The target is a nuclear transport factor 2 family protein from Pseudomonadota.

Target sequence: MDKDSIRKLEDQRYAAMCAGDAQTLDKLLADTLVYTHSYGGADSKANYLDGIRAKKWQYRKIERPKENIQVHGDCAVVTGQVRIELLSDGKPKTLNSAYTNVWIKGPKGWQMVAWQSTPLPA

Starting binder sequence: SEEELRGDIAFAAYAYIYGNFPKSIVDAVADLIEEIKSSNDAKRVLEKILNKIKELEPDKDKVEDLEDLINTLIGMAEGKKSHDALKRFFPI

Co-folded model of the target and the binder:
């Protein structure tokens, strides 16, 4: 039930990333978001959304070959792996990363409050 | 601090190469990546990494993408670019 809700929200988040849909991401992301990219640099929600709006990353497809969801009351911890297909300067590129993210259920429903990833071998 | 900057540059190089190249290439440049932290000429070490991978990697698009990252890291070492310049290379 709550796992299914988190899975649907994750589906929506990745689809919004691929669509460049900052409006949907704004609803799914908490104002307190810390988004830590795989090189260790962290974005605020505002900085992350600015990157989406600027099309800094042009995701074509994001697959989740591994995904585990743990719901502990109003906290959900998602761990797994993503395989990302994107365009970089018009050229196709594929990346793999392990990740952990955290969702908190608040007055606006579930919102993602933290993301952290680690590169995996190509 | 300058020590922290060099650590960040070395880690970004490692994270990118680890995620984009086979293990044999990662292993071939591992000592050079570590040398970034202690070198008094980070540009020269970064250029050695690029040249070594050019010798080993047949995919010209991967090498071209790596060159862009290496130039960004050189710019960071020279105070011409901030850490924000790395975001486009680490899309997740």
């Amino acid at each position: 039930m709550d796992k299914d809700s988190i899975r649907k929200l994750e589906d929506q988040r990745y689809a919004a990333m691929c669509a460049g849909d900052a409006q949907t991401l704004d609803k799914l992301l908490a104002d307190t978001l810390v988004y830590t990219h795989s090189y260790g640099g962290a974005d605020s929600k505002a900085n992350y959304l600015d990157g989406i709006r600027a099309k800094k990353w042009q995701y074509r497809k994001i697959e989740r070959p591994k995904e585990n969801i743990q719901v502990h009351g109003d906290c959900a911890v998602v761990t797994g792996q993503v395989r990302i297909e994107l365009l970089s300067d018009g050229k196709p590129k594929t990346l793999n990363s392990a990740y952990t993210n955290v969702w908190i259920k608040g007055p606006k429903g579930w919102q993602m409050v933290a993301w952290q990833s680690t590169p995996l071998p190509a | 601090s300058e020590e922290e900057l060099r650590g960040d540059i070395a880690f970004a190089a490692y994270a990118y190469i680890y995620g984009n190249f086979p293990k044999s290439i990662v292993d071939a440049v591992a000592d050079l990546i570590e040398e970034i932290k202690s070198s008094n000429d980070a540009k020269r070490v970064l250029e050695k990494i690029l040249n070594k991978i050019k010798e080993l990697e047949p995919d010209k698009d991967k090498v071209e993408d790596l060159e862009d990252l290496i130039n960004t890291l050189i710019g960071m070492a020279e105070g011409k670019k901030s850490h924000d310049a790395l975001k486009r290379f680490f899309p997740i």

All structures and outcomes here are computed predictions, untested by experiment.

## Variant 1: F21L

Q: How is predicted binding affected by the binder substitution F21L?

A: It isn't, really. Binder Phe21 lies in a loop and only grazes target Ala122, as does the smaller leucine. The starting design remains the parent sequence, the best so far, against which each variant is compared.

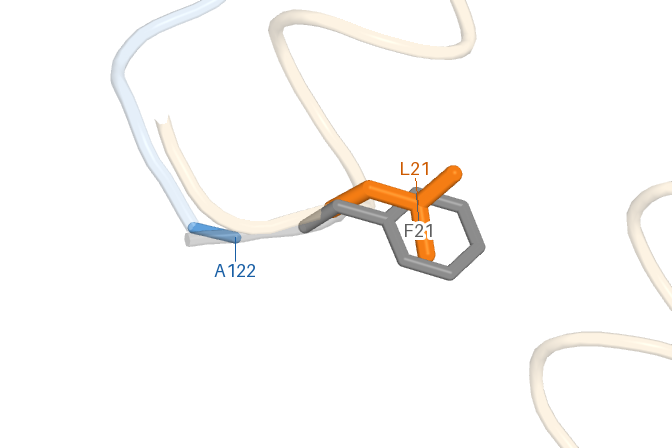
F21L beside target Ala122, with the old side chain in gray, the new one in orange and the target in blue. The close-ups each come from a single predicted structure, whose polar contacts are dashed; the text counts only contacts that most of the models share.

## Variant 2: G19S

Q: What consequence does G19S have for binding to the target?

A: Essentially none; predicted binding is unchanged. Binder Gly19, in helix 1, lightly brushes target Leu95 and the stretch from Pro119 to Ala122. Serine brushes the same stretch without finding a hydrogen bond for its hydroxyl there. The parent sequence stands.

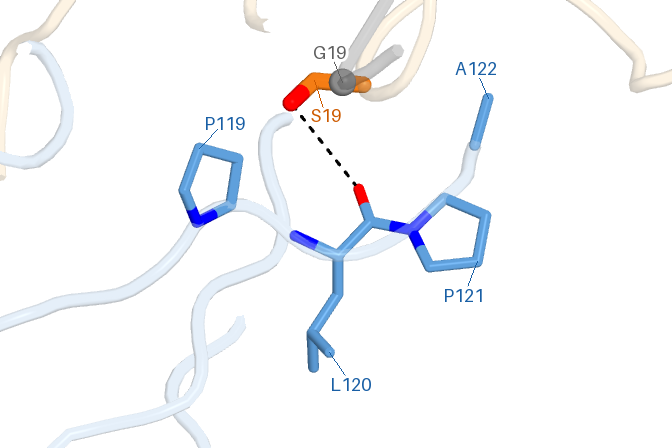
G19S with target Pro119, Leu120, Pro121 and Ala122.

## Variant 3: D61I

Q: Does D61I damage the interface?

A: Yes, binding is predicted to suffer. Binder Asp61, in helix 4, rests against target Lys91, whereas isoleucine makes no lasting contact. Binder Lys87 also stops packing against target Asp43. A carboxylate probably suits the neighboring lysine better than a hydrocarbon does, and Asp61 stays.

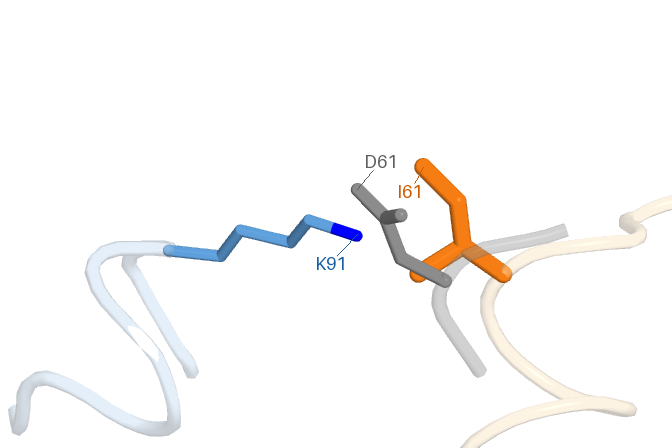
D61I with target Lys91.

## Variant 4: G19S/K87S

Q: Does G19S/K87S raise predicted binding?

A: It does. In helix 5, binder Lys87 packs against target Asp43 and Trp57 and forms a salt bridge with the aspartate. Ser87 gives these up but keeps a backbone hydrogen bond to Trp57, lies against target Tyr39 and hydrogen-bonds to target Lys56. Binder Arg88 now packs against Lys56 too.

Binder Ser19 remains peripheral and was neutral alone, so K87S probably supplies the gain, perhaps because a small, uncharged residue lets the helix settle beside Lys56. Both substitutions enter the parent sequence.

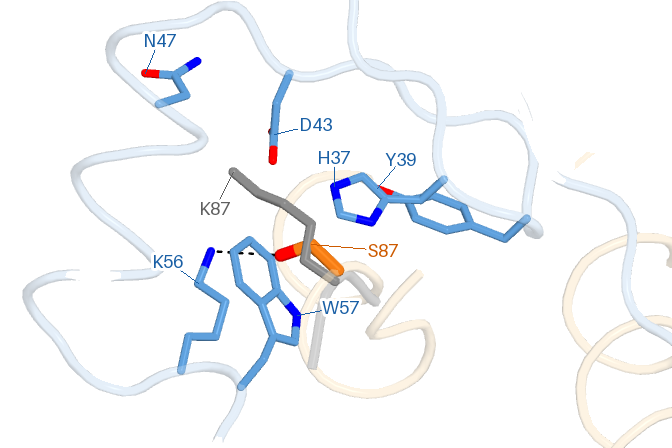
K87S with target Tyr39, Asp43, Lys56, Trp57 and nearby residues.

## Variant 5: Y18M

Q: How does Y18M affect predicted binding?

A: Positively. Binder Tyr18, in helix 1, packs along target Pro119, Leu120 and Pro121 and shares a backbone-to-backbone hydrogen bond with Ala122. Methionine does the same, so the contacts do not explain the gain, though a flexible nonpolar chain may fit this proline-rich stretch more comfortably. Met18 is carried forward.

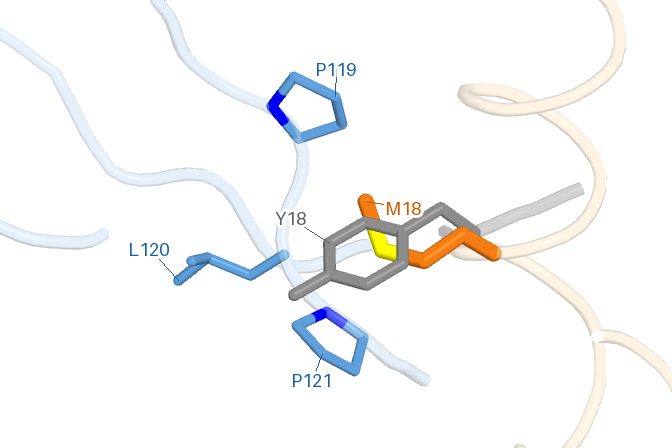
Y18M with target Pro119, Leu120 and Pro121.

## Variant 6: N20A

Q: What does N20A mean for binding?

A: Predicted binding becomes weaker. Binder Asn20, in helix 1, hydrogen-bonds to target Lys93. Alanine has neither the amide nor the reach, and merely skims target Ala122. Losing hold of Lys93 is the likely cost. The parent sequence keeps Asn20.

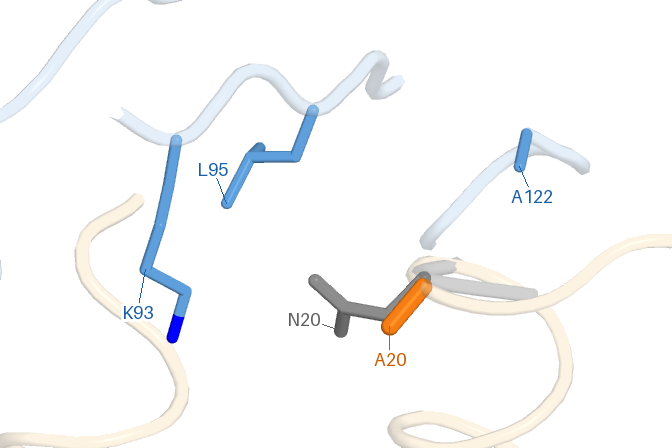
N20A with target Lys93, Leu95 and Ala122.

## Variant 7: P91E

Q: Can you tell whether P91E harms the interface?

A: Yes, predicted binding suffers greatly. Binder Pro91, in the C-terminal loop, nestles against target Trp57, Leu86 and Leu95 and makes a backbone hydrogen bond to Tyr59. With glutamate, the binder cannot be placed reliably, so its new contacts are unknown. A charge is plausibly unwelcome in this hydrophobic patch, and the loop also loses proline's rigidity. Pro91 stays.

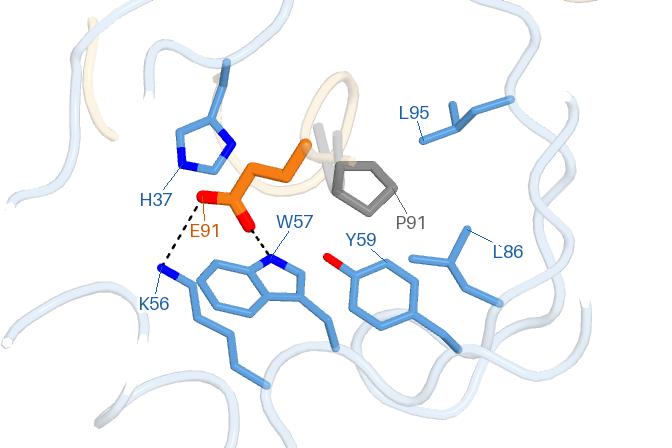
P91E with target Trp57, Tyr59, Leu86, Leu95 and nearby residues.

## Variant 8: M18V

Q: Does M18V strengthen binding?

A: It doesn't; it lowers predicted binding. Binder Met18 spans target Pro119, Leu120 and Pro121, but valine retains only Pro119 and loses the backbone hydrogen bond with Ala122. Since tyrosine and methionine both cover the whole stretch, the short, branched valine seems to lack the reach. Met18 is retained.

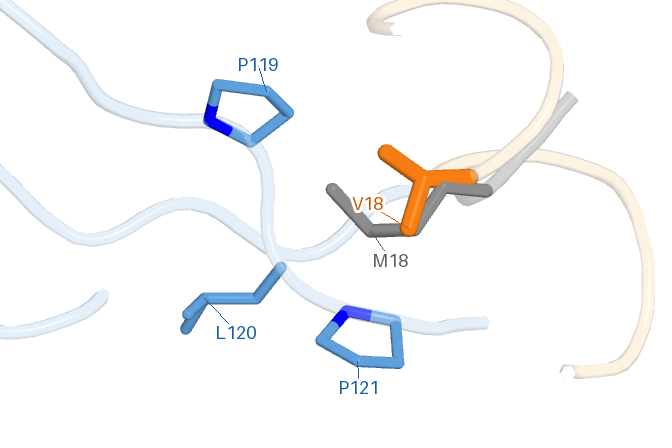
M18V with target Pro119, Leu120 and Pro121.

## Variant 9: A15I/F90N

Q: How is predicted binding affected by A15I/F90N?

A: Very negatively. Binder Ala15, in helix 1, sits against target Pro119, while binder Phe90, in the terminal loop, packs against target Tyr39 and makes a backbone hydrogen bond to His37. The variant yields no trustworthy model of the complex. Isoleucine may crowd Pro119, or asparagine may forfeit aromatic packing, but the effects cannot be separated. Neither substitution is kept.

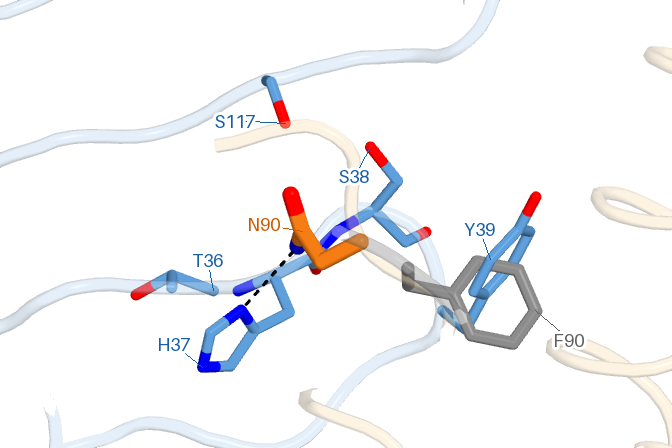
F90N with target Thr36, His37, Ser38, Tyr39 and Ser117.

## Variant 10: E64D/I92V

Q: What consequence does E64D/I92V have for binding?

A: None to speak of; predicted binding is about the same. Shortening binder Glu64, in helix 4, removes its salt bridge to target Lys91. At the binder's C-terminus, valine preserves Ile92's packing against target Ile84 and its backbone hydrogen bond to Ser117, but loses both packing and a hydrogen bond with Trp115. The lost contacts appear dispensable here. The parent sequence is unchanged.

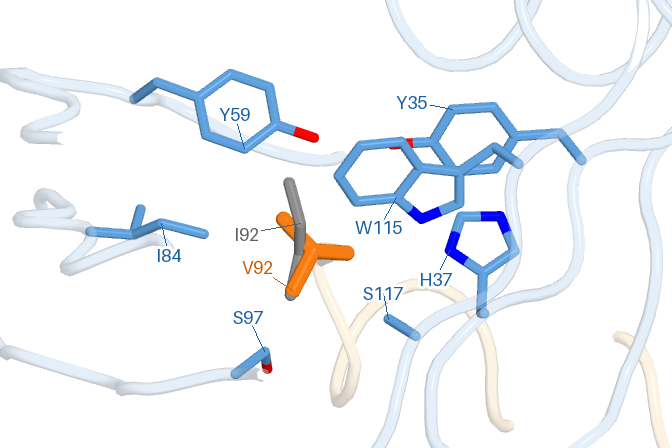
I92V with target Ile84, Trp115, Ser117 and nearby residues.

## Variant 11: F21K/D61E

Q: Does F21K/D61E damage the interface?

A: Yes, binding is expected to suffer badly. Binder Asp61 packs against target Lys91 and, in this parent sequence, forms a salt bridge with it; the longer glutamate hardly engages it. Binder Lys21 loses phenylalanine's faint contact with target Ala122. A new hydrogen bond from binder Ser19 to the backbone of target Leu120 does not compensate.

The lost salt bridge may matter, as may a charge replacing a hydrophobic residue at position 21, but neither substitution is tested alone. Both are dropped.

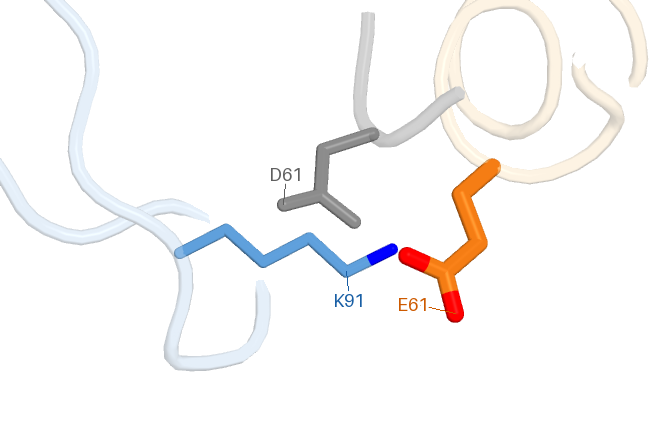
D61E with target Lys91.

## Variant 12: S87D/P91W

Q: Does S87D/P91W raise binding?

A: It doesn't; predicted binding falls steeply. No dependable bound arrangement emerges. Binder Ser87 normally contacts target Tyr39, Lys56 and Trp57, and an aspartate there might be repelled by nearby target Asp43. Tryptophan may be too bulky for the place binder Pro91 fills among target Trp57, Leu86 and Leu95. Either could be responsible, although P91E also suggests that the proline is hard to replace. The parent sequence stands.

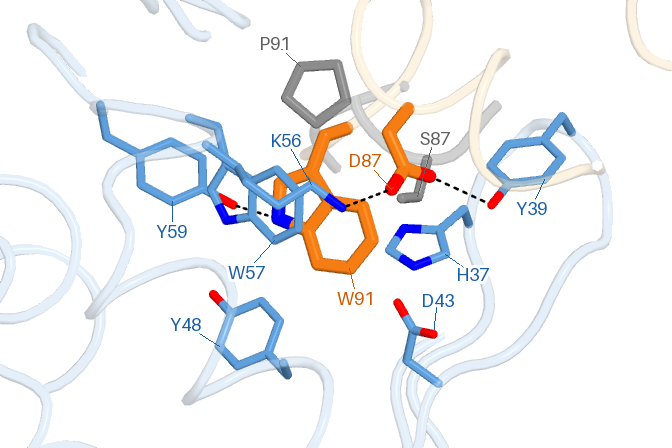
S87D/P91W with target Tyr39, Asp43, Lys56, Trp57, Tyr59 and nearby residues.

## Variant 13: D65E

Q: How does D65E affect predicted binding?

A: Hardly at all. Binder Asp65, in helix 4, only brushes target Ser88 and Lys93. Glutamate reaches farther, hydrogen-bonding to Ser88 and forming a salt bridge with Lys93, but binder Tyr16 loses its own hydrogen bond to that lysine. The gain and loss may cancel. Asp65 stays.

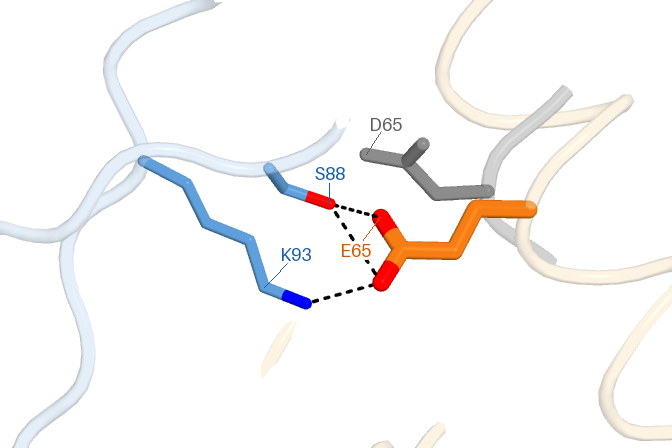
D65E with target Ser88 and Lys93.

## Variant 14: N20Y/H83Y

Q: What happens to binding with N20Y/H83Y?

A: Predicted binding becomes stronger. Binder Tyr20 trades asparagine's hydrogen bond to target Lys93 for packing against Lys93 and Leu95, compensation that alanine did not offer. In helix 5, binder His83 scarcely meets target Tyr39, whereas Tyr83 hydrogen-bonds to its backbone and lies across Tyr39, Gly40 and Gly41.

Glycines leave backbone exposed for a flat ring to cover, and lysine's long stem offers nonpolar surface, so either tyrosine or both could supply the gain. Both join the parent sequence.

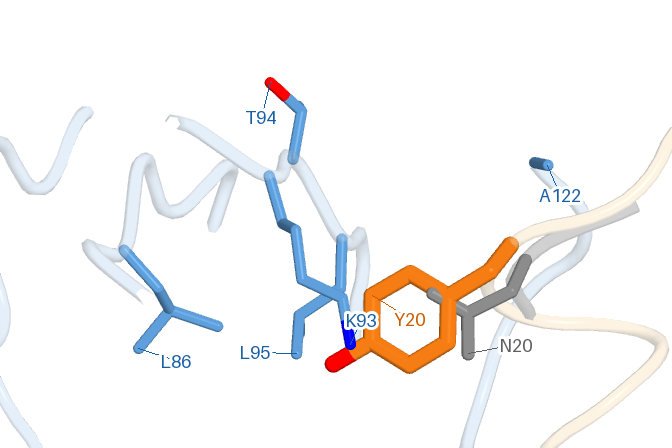
N20Y with target Leu86, Lys93, Thr94, Leu95 and Ala122.

## Variant 15: A15P

Q: Can you tell whether A15P harms the interface?

A: Yes, predicted binding suffers severely. Proline packs against target Pro119 just as binder Ala15 does, and binder Glu64 and Asp65 even gain salt bridges to target Lys91, so the contacts do not account for the drop. Proline lacks the amide hydrogen used in helical bonding and may distort helix 1. Ala15 stays.

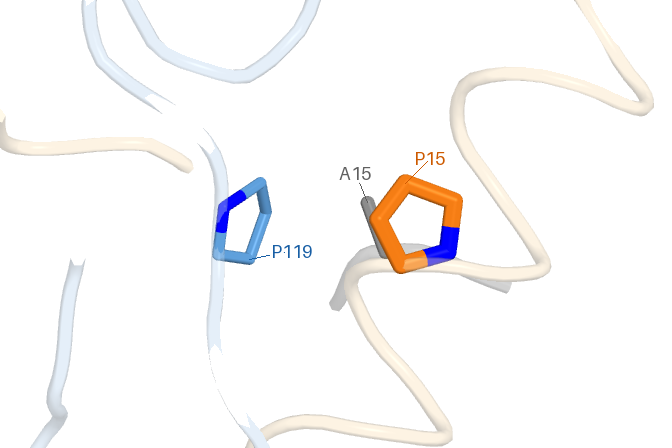
A15P with target Pro119.

## Variant 16: A15L/D61S

Q: Does A15L/D61S improve binding?

A: It doesn't; it sharply lowers predicted binding. The binder's position on the target becomes uncertain. Leucine may overfill the space between binder Ala15 and target Pro119, and serine cannot reproduce binder Asp61's salt bridge to target Lys91. Every variant that changes either position fares worse, so both substitutions are suspect. Neither is kept.

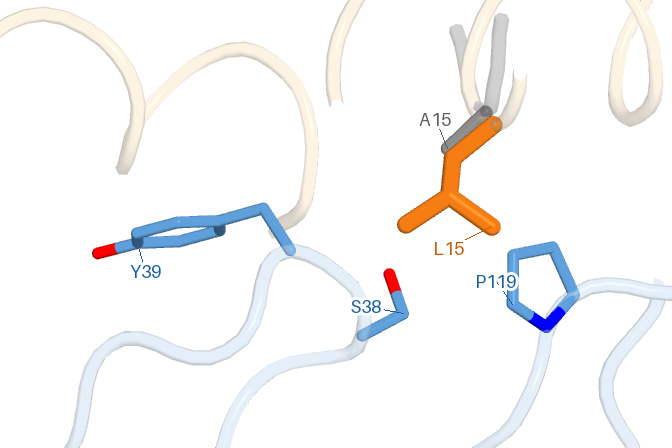
A15L with target Ser38, Tyr39 and Pro119.

## What this target wants from a binder

The best design carries Y18M/G19S/N20Y/H83Y/K87S. Its interface is modelled with confidence, and it is predicted to bind far better than the starting design.

Final binder sequence: SEEELRGDIAFAAYAYIMSYFPKSIVDAVADLIEEIKSSNDAKRVLEKILNKIKELEPDKDKVEDLEDLINTLIGMAEGKKSYDALSRFFPI

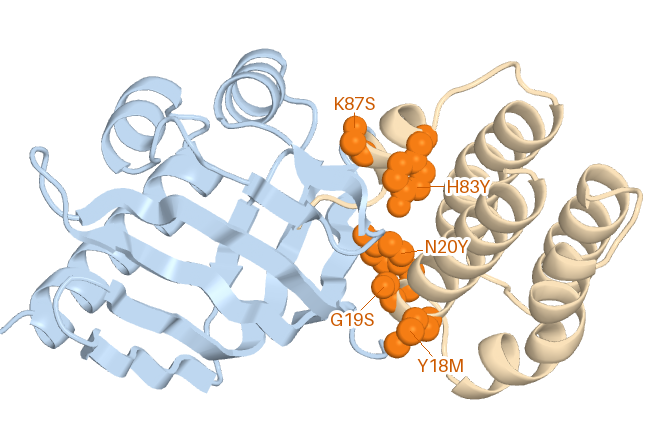
The final complex, with the target in pale blue, the binder in pale orange and the side chains changed from the start as orange spheres.

The predictions favor a hydrophobic C-terminal loop on the binder: Phe90 against target Tyr39, Pro91 among target Trp57, Tyr59, Leu86 and Leu95, and isoleucine or valine at position 92 against target Ile84. Binder Phe11, Tyr83 and Leu86 also gather around target Tyr39. At binder position 87, a small, neutral hydrogen-bonding residue appears to suit target Lys56, against which binder Arg88 also packs.

In helix 1, they favor a small alanine at position 15 and a long nonpolar side chain at 18, along the target's proline-rich tail. Position 20 should engage target Lys93, as tyrosine does in the best design. In helix 4, aspartate is preferred at 61, facing target Lys91.

The predictions argue against charge or bulk at binder position 91, proline or larger residues at 15, short side chains at 18 and 20, and replacing Asp61 or Phe90, though several of these warnings rest on paired substitutions. Extra salt bridges are no guarantee of better predicted binding, and close packing with well-sized side chains appears to matter more.